Q: The target is proteasome chaperone 3 from Cyberlindnera fabianii: MSLNATKTITEVLQGREISVQSVDFADKHLLFVRVDGEADTTFDVKAPDANTMLQLQLGGQSAAEDFTCEKTCLIGQNTNLKLGIAVNQIAKVLYTNSESRNLVISISSKLFASPSSGNEFETLVDLLQLVKRVIT

The starting nanobody is: EVQLVESGGGLVQAGESLRLSCAASGSISSNAVMGWYRQPPGKQREGVAAIFRRGRIFYAESVKGRFAISKANAKNTVYLQMNSLRPEDTAVYYCKVIENFEEYWGQGTQVTVSS

Computed backbone of the complex, before any changes:
């Protein structure tokens, strides 16, 4: 059993403690997005095909703007559309940078349960910045 | 900061081969994505081939089996071997490197394939 690279960043975003943990396996990349230490929904994300990978790297309008990842909910309920959008955006960030492996993303549905004053869009933007930092 | 210099372009006849080189200045990690893109006359830039982290390679369907991408990490250089060239391969070829969400482009090298 080889040791895997692990990095975690924790921040208070929109009034909640959010942590992003990245675990680097040879054949998969695991991400945990926790709110107050919890993540309740896990998706398996399939790596894009060659045409999509090349188009994402161009930075142009078409494939990158239309990117929708192929995902399967492994744990939790696949009824929260906002989580699906967040997973899609995380996958897009990873695959436009250097990722070529399948992903496993465990994420908290509490990200978008909004007792705080924050905009859900602002929460997503802040989360994506944390993801970029953790994989740097 | 990374600067990219392409070389190896030129005028050739259909069916001939060319080898493009792209030398990178500065520090590039083994995790960088390195690739080749091209812009045919009057068309948008399109992906040709790329090498990802851990050596995974992607090709555009139109060049698969004819072109081969490779890299020499010790020289910070990526290559594109272009065999069985066709007039439709005529384009400016650009080298690209992506590292830590920063992208770097070369100036381009002209490849012209005459029938």

A: Every structure and outcome here is a computed prediction, with no binding measurements behind it.

Q: Is the nanobody's Phe58Val variant worth pursuing for binding?

A: Yes, it is predicted to bind better and becomes the baseline. In CDR2, Phe58 lies against target Ala50, Met53, Leu54 and Ser100, while valine keeps only Ala50 and Leu54. Elsewhere, binder Lys96 gains a hydrogen bond to the backbone of target Leu58, and binder Trp105 meets that leucine. The smaller side chain may let the surfaces settle closer.

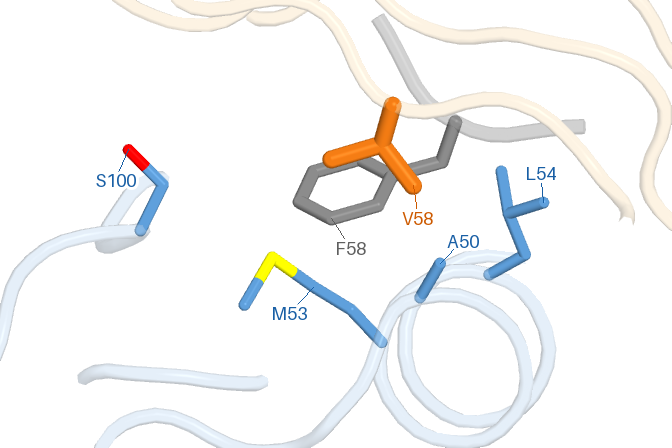
Phe58Val, with the old side chain gray, the new one orange, and target Ala50, Met53, Leu54 and Ser100 blue. Only one of the repeated predictions is pictured each time, with dashes for its possible hydrogen bonds; the text follows the consensus of the predictions, so the two can differ.

Q: Good or bad for binding: Tyr59Ala/Phe101Tyr?

A: Very bad, by prediction. Binder position 59 only grazes the target either way. In CDR3, tyrosine hydrogen-bonds to the backbone of target Lys132 and reaches Thr136, but loses phenylalanine's packing with target Val93 and Ile135 and its backbone bond to Asn97. The hydroxyl may suit that greasy patch poorly, though either replacement could be responsible.

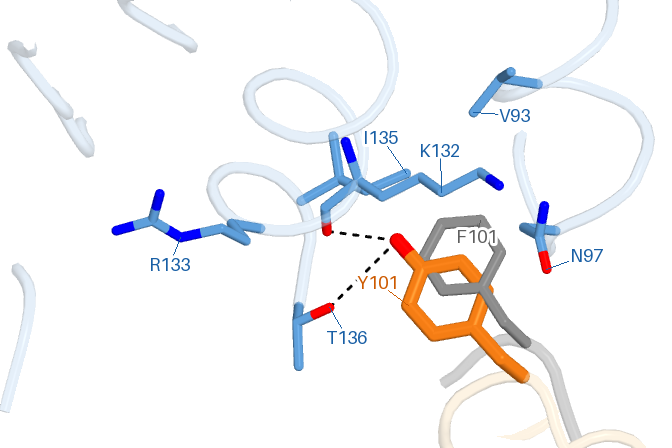
Phe101Tyr beside target Val93, Asn97, Lys132, Ile135 and Thr136.

Q: True or false: relative to the baseline, Arg54Tyr would favor binding.

A: False; predicted binding is about the same, so arginine stays. It only brushes target Ala26, whereas tyrosine in this CDR2 position rests on target Ala26 and Arg101 and hydrogen-bonds to Asp24. Binder Tyr37 loses its packing against target Gln57, perhaps offsetting the gains.

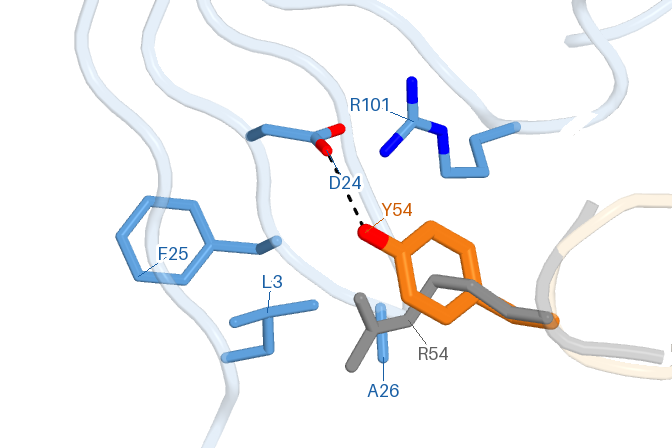
Arg54Tyr near target Asp24, Ala26 and Arg101.

Q: Would Glu103His be preferred over the baseline for engaging the target?

A: Yes, it is expected to bind better and is carried forward. The CDR3 glutamate hardly reaches target Leu58, while histidine hydrogen-bonds to target Asn97. Framework Tyr37 and Glu61 gain hydrogen bonds with target Leu54 and Asn51, respectively. These polar links seem to outweigh binder Phe101 losing its contact with target Val93 and its backbone bond to Asn97.

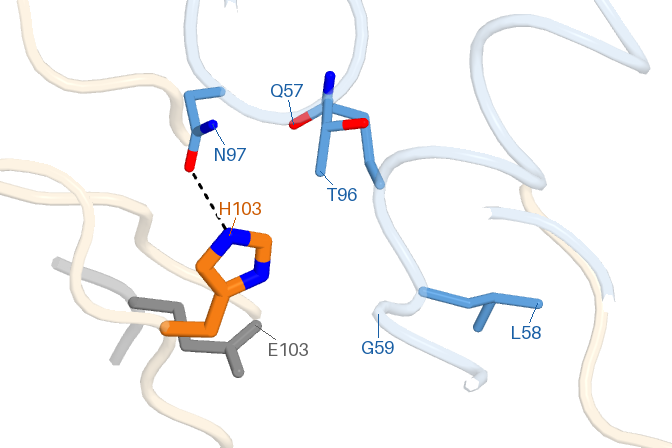
Glu103His with target Gln57, Leu58 and Asn97.

Q: Is Tyr59Phe worth pursuing?

A: Not for binding, which is essentially unchanged in the prediction. Either CDR2 ring just skims target Ala50 and Leu54, so the hydroxyl appears dispensable. Binder Arg54 loses a salt bridge to target Asp24 at no evident cost.

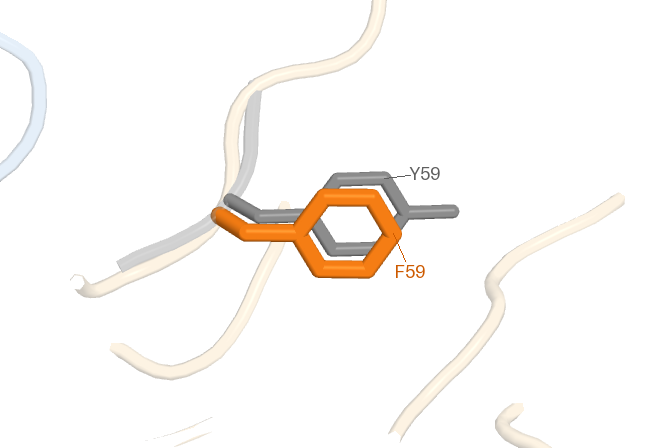
Tyr59Phe, with no target residue near enough to draw.

Q: Is Asn31Asp/Arg56Pro good or bad for binding?

A: Bad, as modelled, and the nanobody sits differently. In CDR2, Arg56 lies against target Ser100 and Arg101, whereas proline meets Lys92 and Val93. CDR1 position 31 moves from the fringe of target Ile135 and Thr136 to that of Lys132. Proline may constrain the loop, but its effect cannot be separated from the new negative charge.

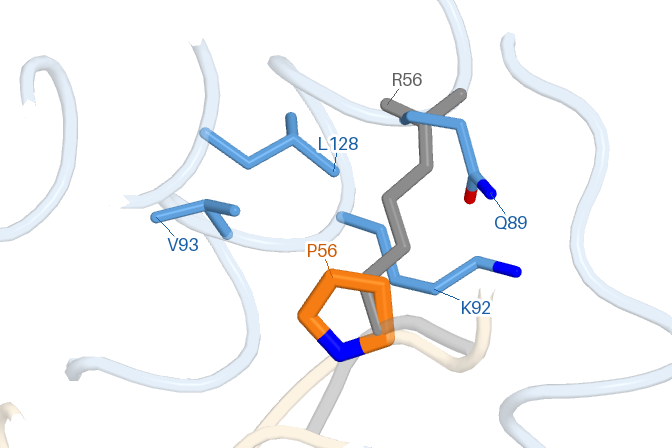
Arg56Pro, with the old binder overlaid on the new pose, near target Lys92 and Val93.

Q: True or false: Val58Gly would improve on the baseline.

A: False; it is predicted to weaken binding. Glycine gives up most of valine's contact with target Ala50 and Leu54, and binder Tyr37 and Phe52 lose some packing too. Some nonpolar side chain seems useful here, and glycine may also loosen the backbone.

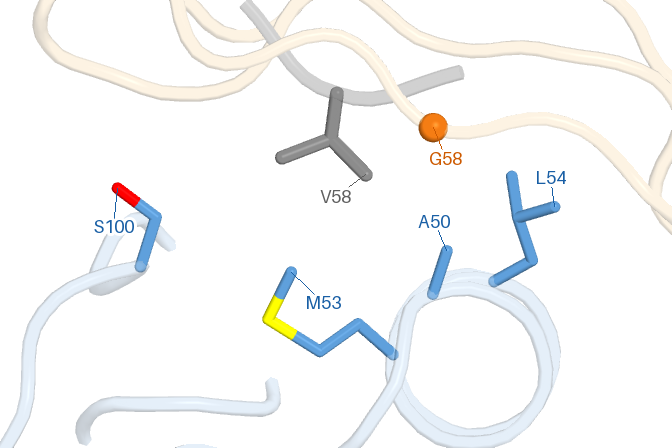
Val58Gly facing target Ala50, Met53 and Leu54.

Q: Would Ala50Lys/Phe52Tyr be preferred over the baseline?

A: No, the baseline is predicted to bind far better. There, binder Ala50 sits at the edge of target Leu54, and Phe52 nestles among target Met53, Gln57, Glu99 and Ser100. This CDR2 variant cannot be placed reliably, leaving no new contacts to interpret. A long, charged lysine might fit badly beside leucine, but that is conjecture.

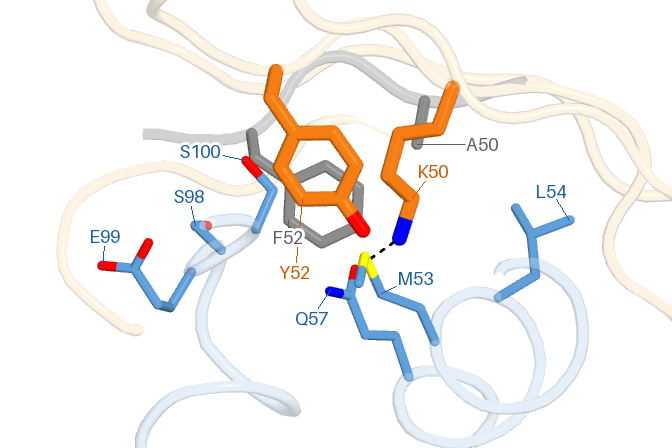
Ala50Lys/Phe52Tyr with target Met53, Leu54, Gln57 and Ser100.

Q: Is Phe52Ala/Tyr59Arg worth pursuing for binding?

A: No, its computed binding is far worse. Alanine loses the ring's broad contact and scarcely reaches target Ser98 and Ser100, while binder position 59 stays peripheral. Binder Glu61 and His103 also lose their hydrogen bonds. The missing ring is a plausible cause, although the arginine may contribute.

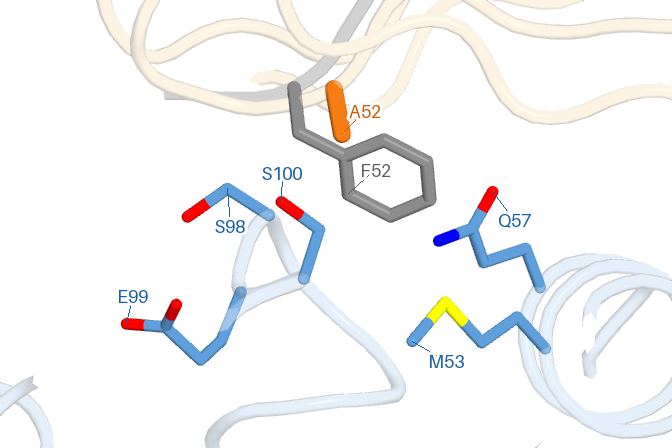
Phe52Ala beside target Met53, Gln57, Glu99 and Ser100.

Q: Good or bad for binding: Arg53His?

A: Neither, the prediction says. The CDR2 arginine forms a salt bridge with target Asp24 and contacts Ser98 and Ile135; histidine merely grazes Asp24. Removing a positive charge near target Arg101 may compensate.

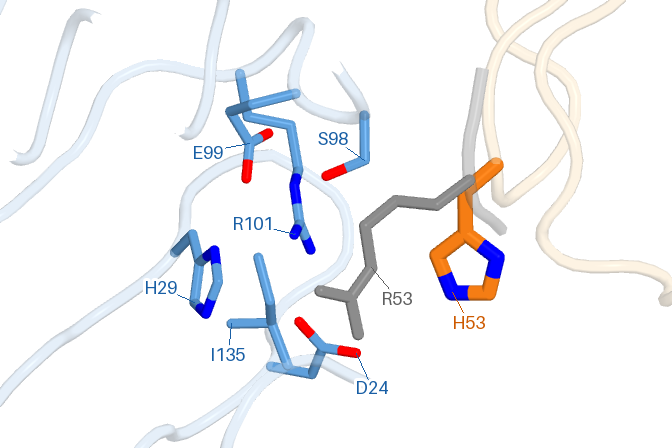
Arg53His among target Asp24, Ser98, Arg101 and Ile135.

Q: True or false: Asn31Arg/Lys96Ser would favor binding over the baseline.

A: False; modelled binding worsens. Binder Arg31 gains a backbone hydrogen bond to target Ser98, where asparagine has only glancing contacts. In CDR3, however, Lys96 bonds to the backbone of target Gln57 and Leu58, and serine makes no lasting contact. Losing lysine's reach may be the cost, though the replacements are not separated.

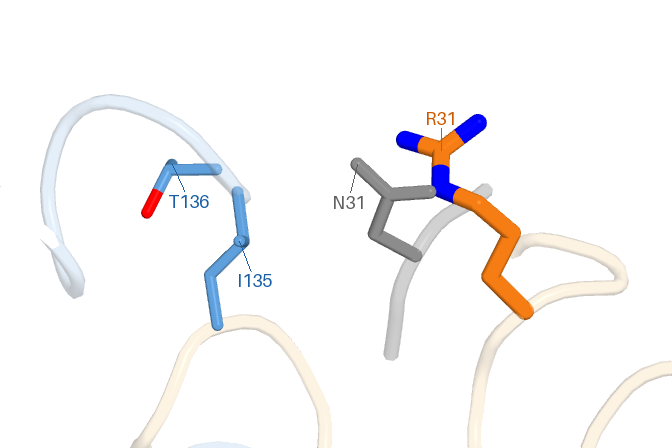
Asn31Arg near target Ile135 and Thr136.

Q: Would Phe52Tyr/Arg54Tyr be preferred over the baseline?

A: Yes, it is predicted to bind better and becomes the baseline. Binder Tyr52 keeps the ring's contacts, adds target Ser98 and hydrogen-bonds to Gln57. Binder Tyr54 trades the salt bridge with target Asp24 for a hydrogen bond, adds packing with Asn4 and Ala26, and removes a like charge near Arg101. Arg54Tyr alone is neutral on an earlier baseline, so the gain may come from Tyr52 or the combination. This also casts suspicion on lysine in Ala50Lys/Phe52Tyr.

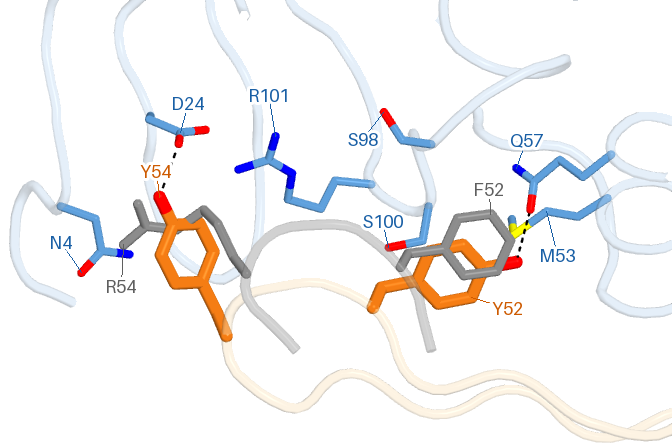
Phe52Tyr/Arg54Tyr with target Asn4, Asp24, Gln57 and Arg101.

Q: Is Phe101Leu worth pursuing?

A: Not for binding; the prediction hardly moves. Leucine preserves the contacts with target Asn97, Lys132 and Ile135 and adds Thr136, suggesting that nonpolar bulk matters more here than aromaticity.

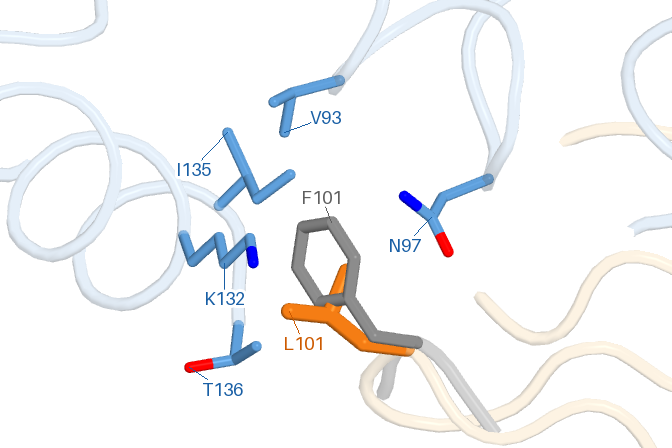
Phe101Leu against target Asn97, Lys132, Ile135 and Thr136.

Q: Good or bad for binding: Met34Tyr/Arg53Lys?

A: Neither, as computed. CDR1 position 34 makes no consistent target contact with either side chain. Lysine, like arginine, pairs with target Asp24 while sitting near the positive Arg101, so the charge balance is probably similar.

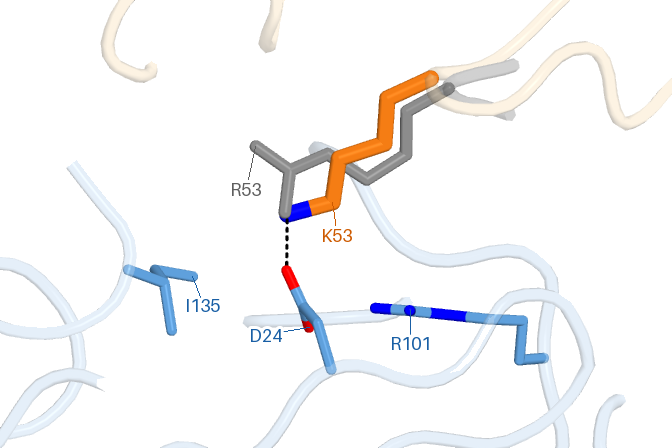
Arg53Lys beside target Asp24, Arg101 and Ile135.

Q: True or false: Ile28Thr/Val58Ala would favor binding over the baseline.

A: False; binding is expected to stay about level. CDR1 position 28 remains off the interface. Alanine keeps valine's contact with target Ala50 but loses Leu54, so a methyl group may be enough.

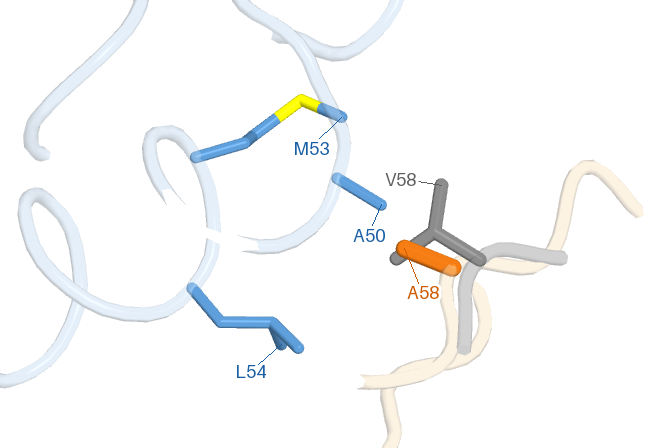
Val58Ala facing target Ala50, Met53 and Leu54.

Q: Which design comes out best overall?

A: Phe52Tyr/Arg54Tyr/Phe58Val/Glu103His, predicted to bind far better than the starting nanobody: EVQLVESGGGLVQAGESLRLSCAASGSISSNAVMGWYRQPPGKQREGVAAIYRYGRIVYAESVKGRFAISKANAKNTVYLQMNSLRPEDTAVYYCKVIENFEHYWGQGTQVTVSS

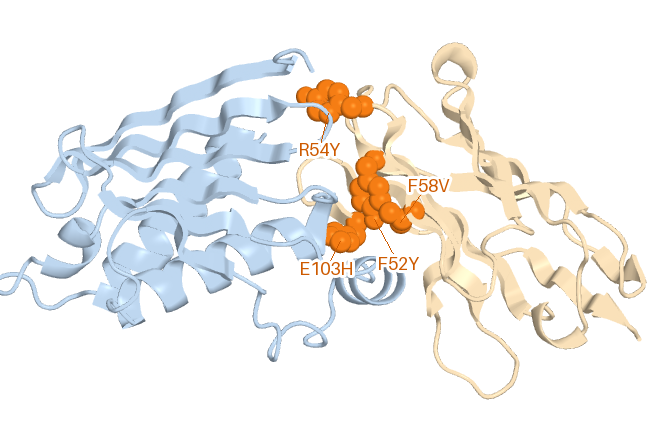
The final complex, with the target pale blue, the binder pale orange and the replaced side chains as orange spheres.

Q: What does this target want from a binder?

A: The predictions favor an aromatic ring at binder position 52 against target Met53, Gln57 and Ser98 through Ser100, best as tyrosine together with binder Tyr54 bonding to target Asp24. They favor a small nonpolar residue at binder 58, phenylalanine or leucine at 101, and histidine at 103 to bond with target Asn97. Binder Tyr37, Arg45, Lys96 and Trp105 hold the target's stretch from Leu54 to Leu58 through packing and hydrogen bonds to its backbone, while binder position 53 tolerates arginine, lysine or histidine.

They disfavor glycine or phenylalanine at binder 58. On the less certain evidence of paired replacements, they also argue against lysine at 50, alanine at 52, proline at 56, serine at 96 and tyrosine at 101.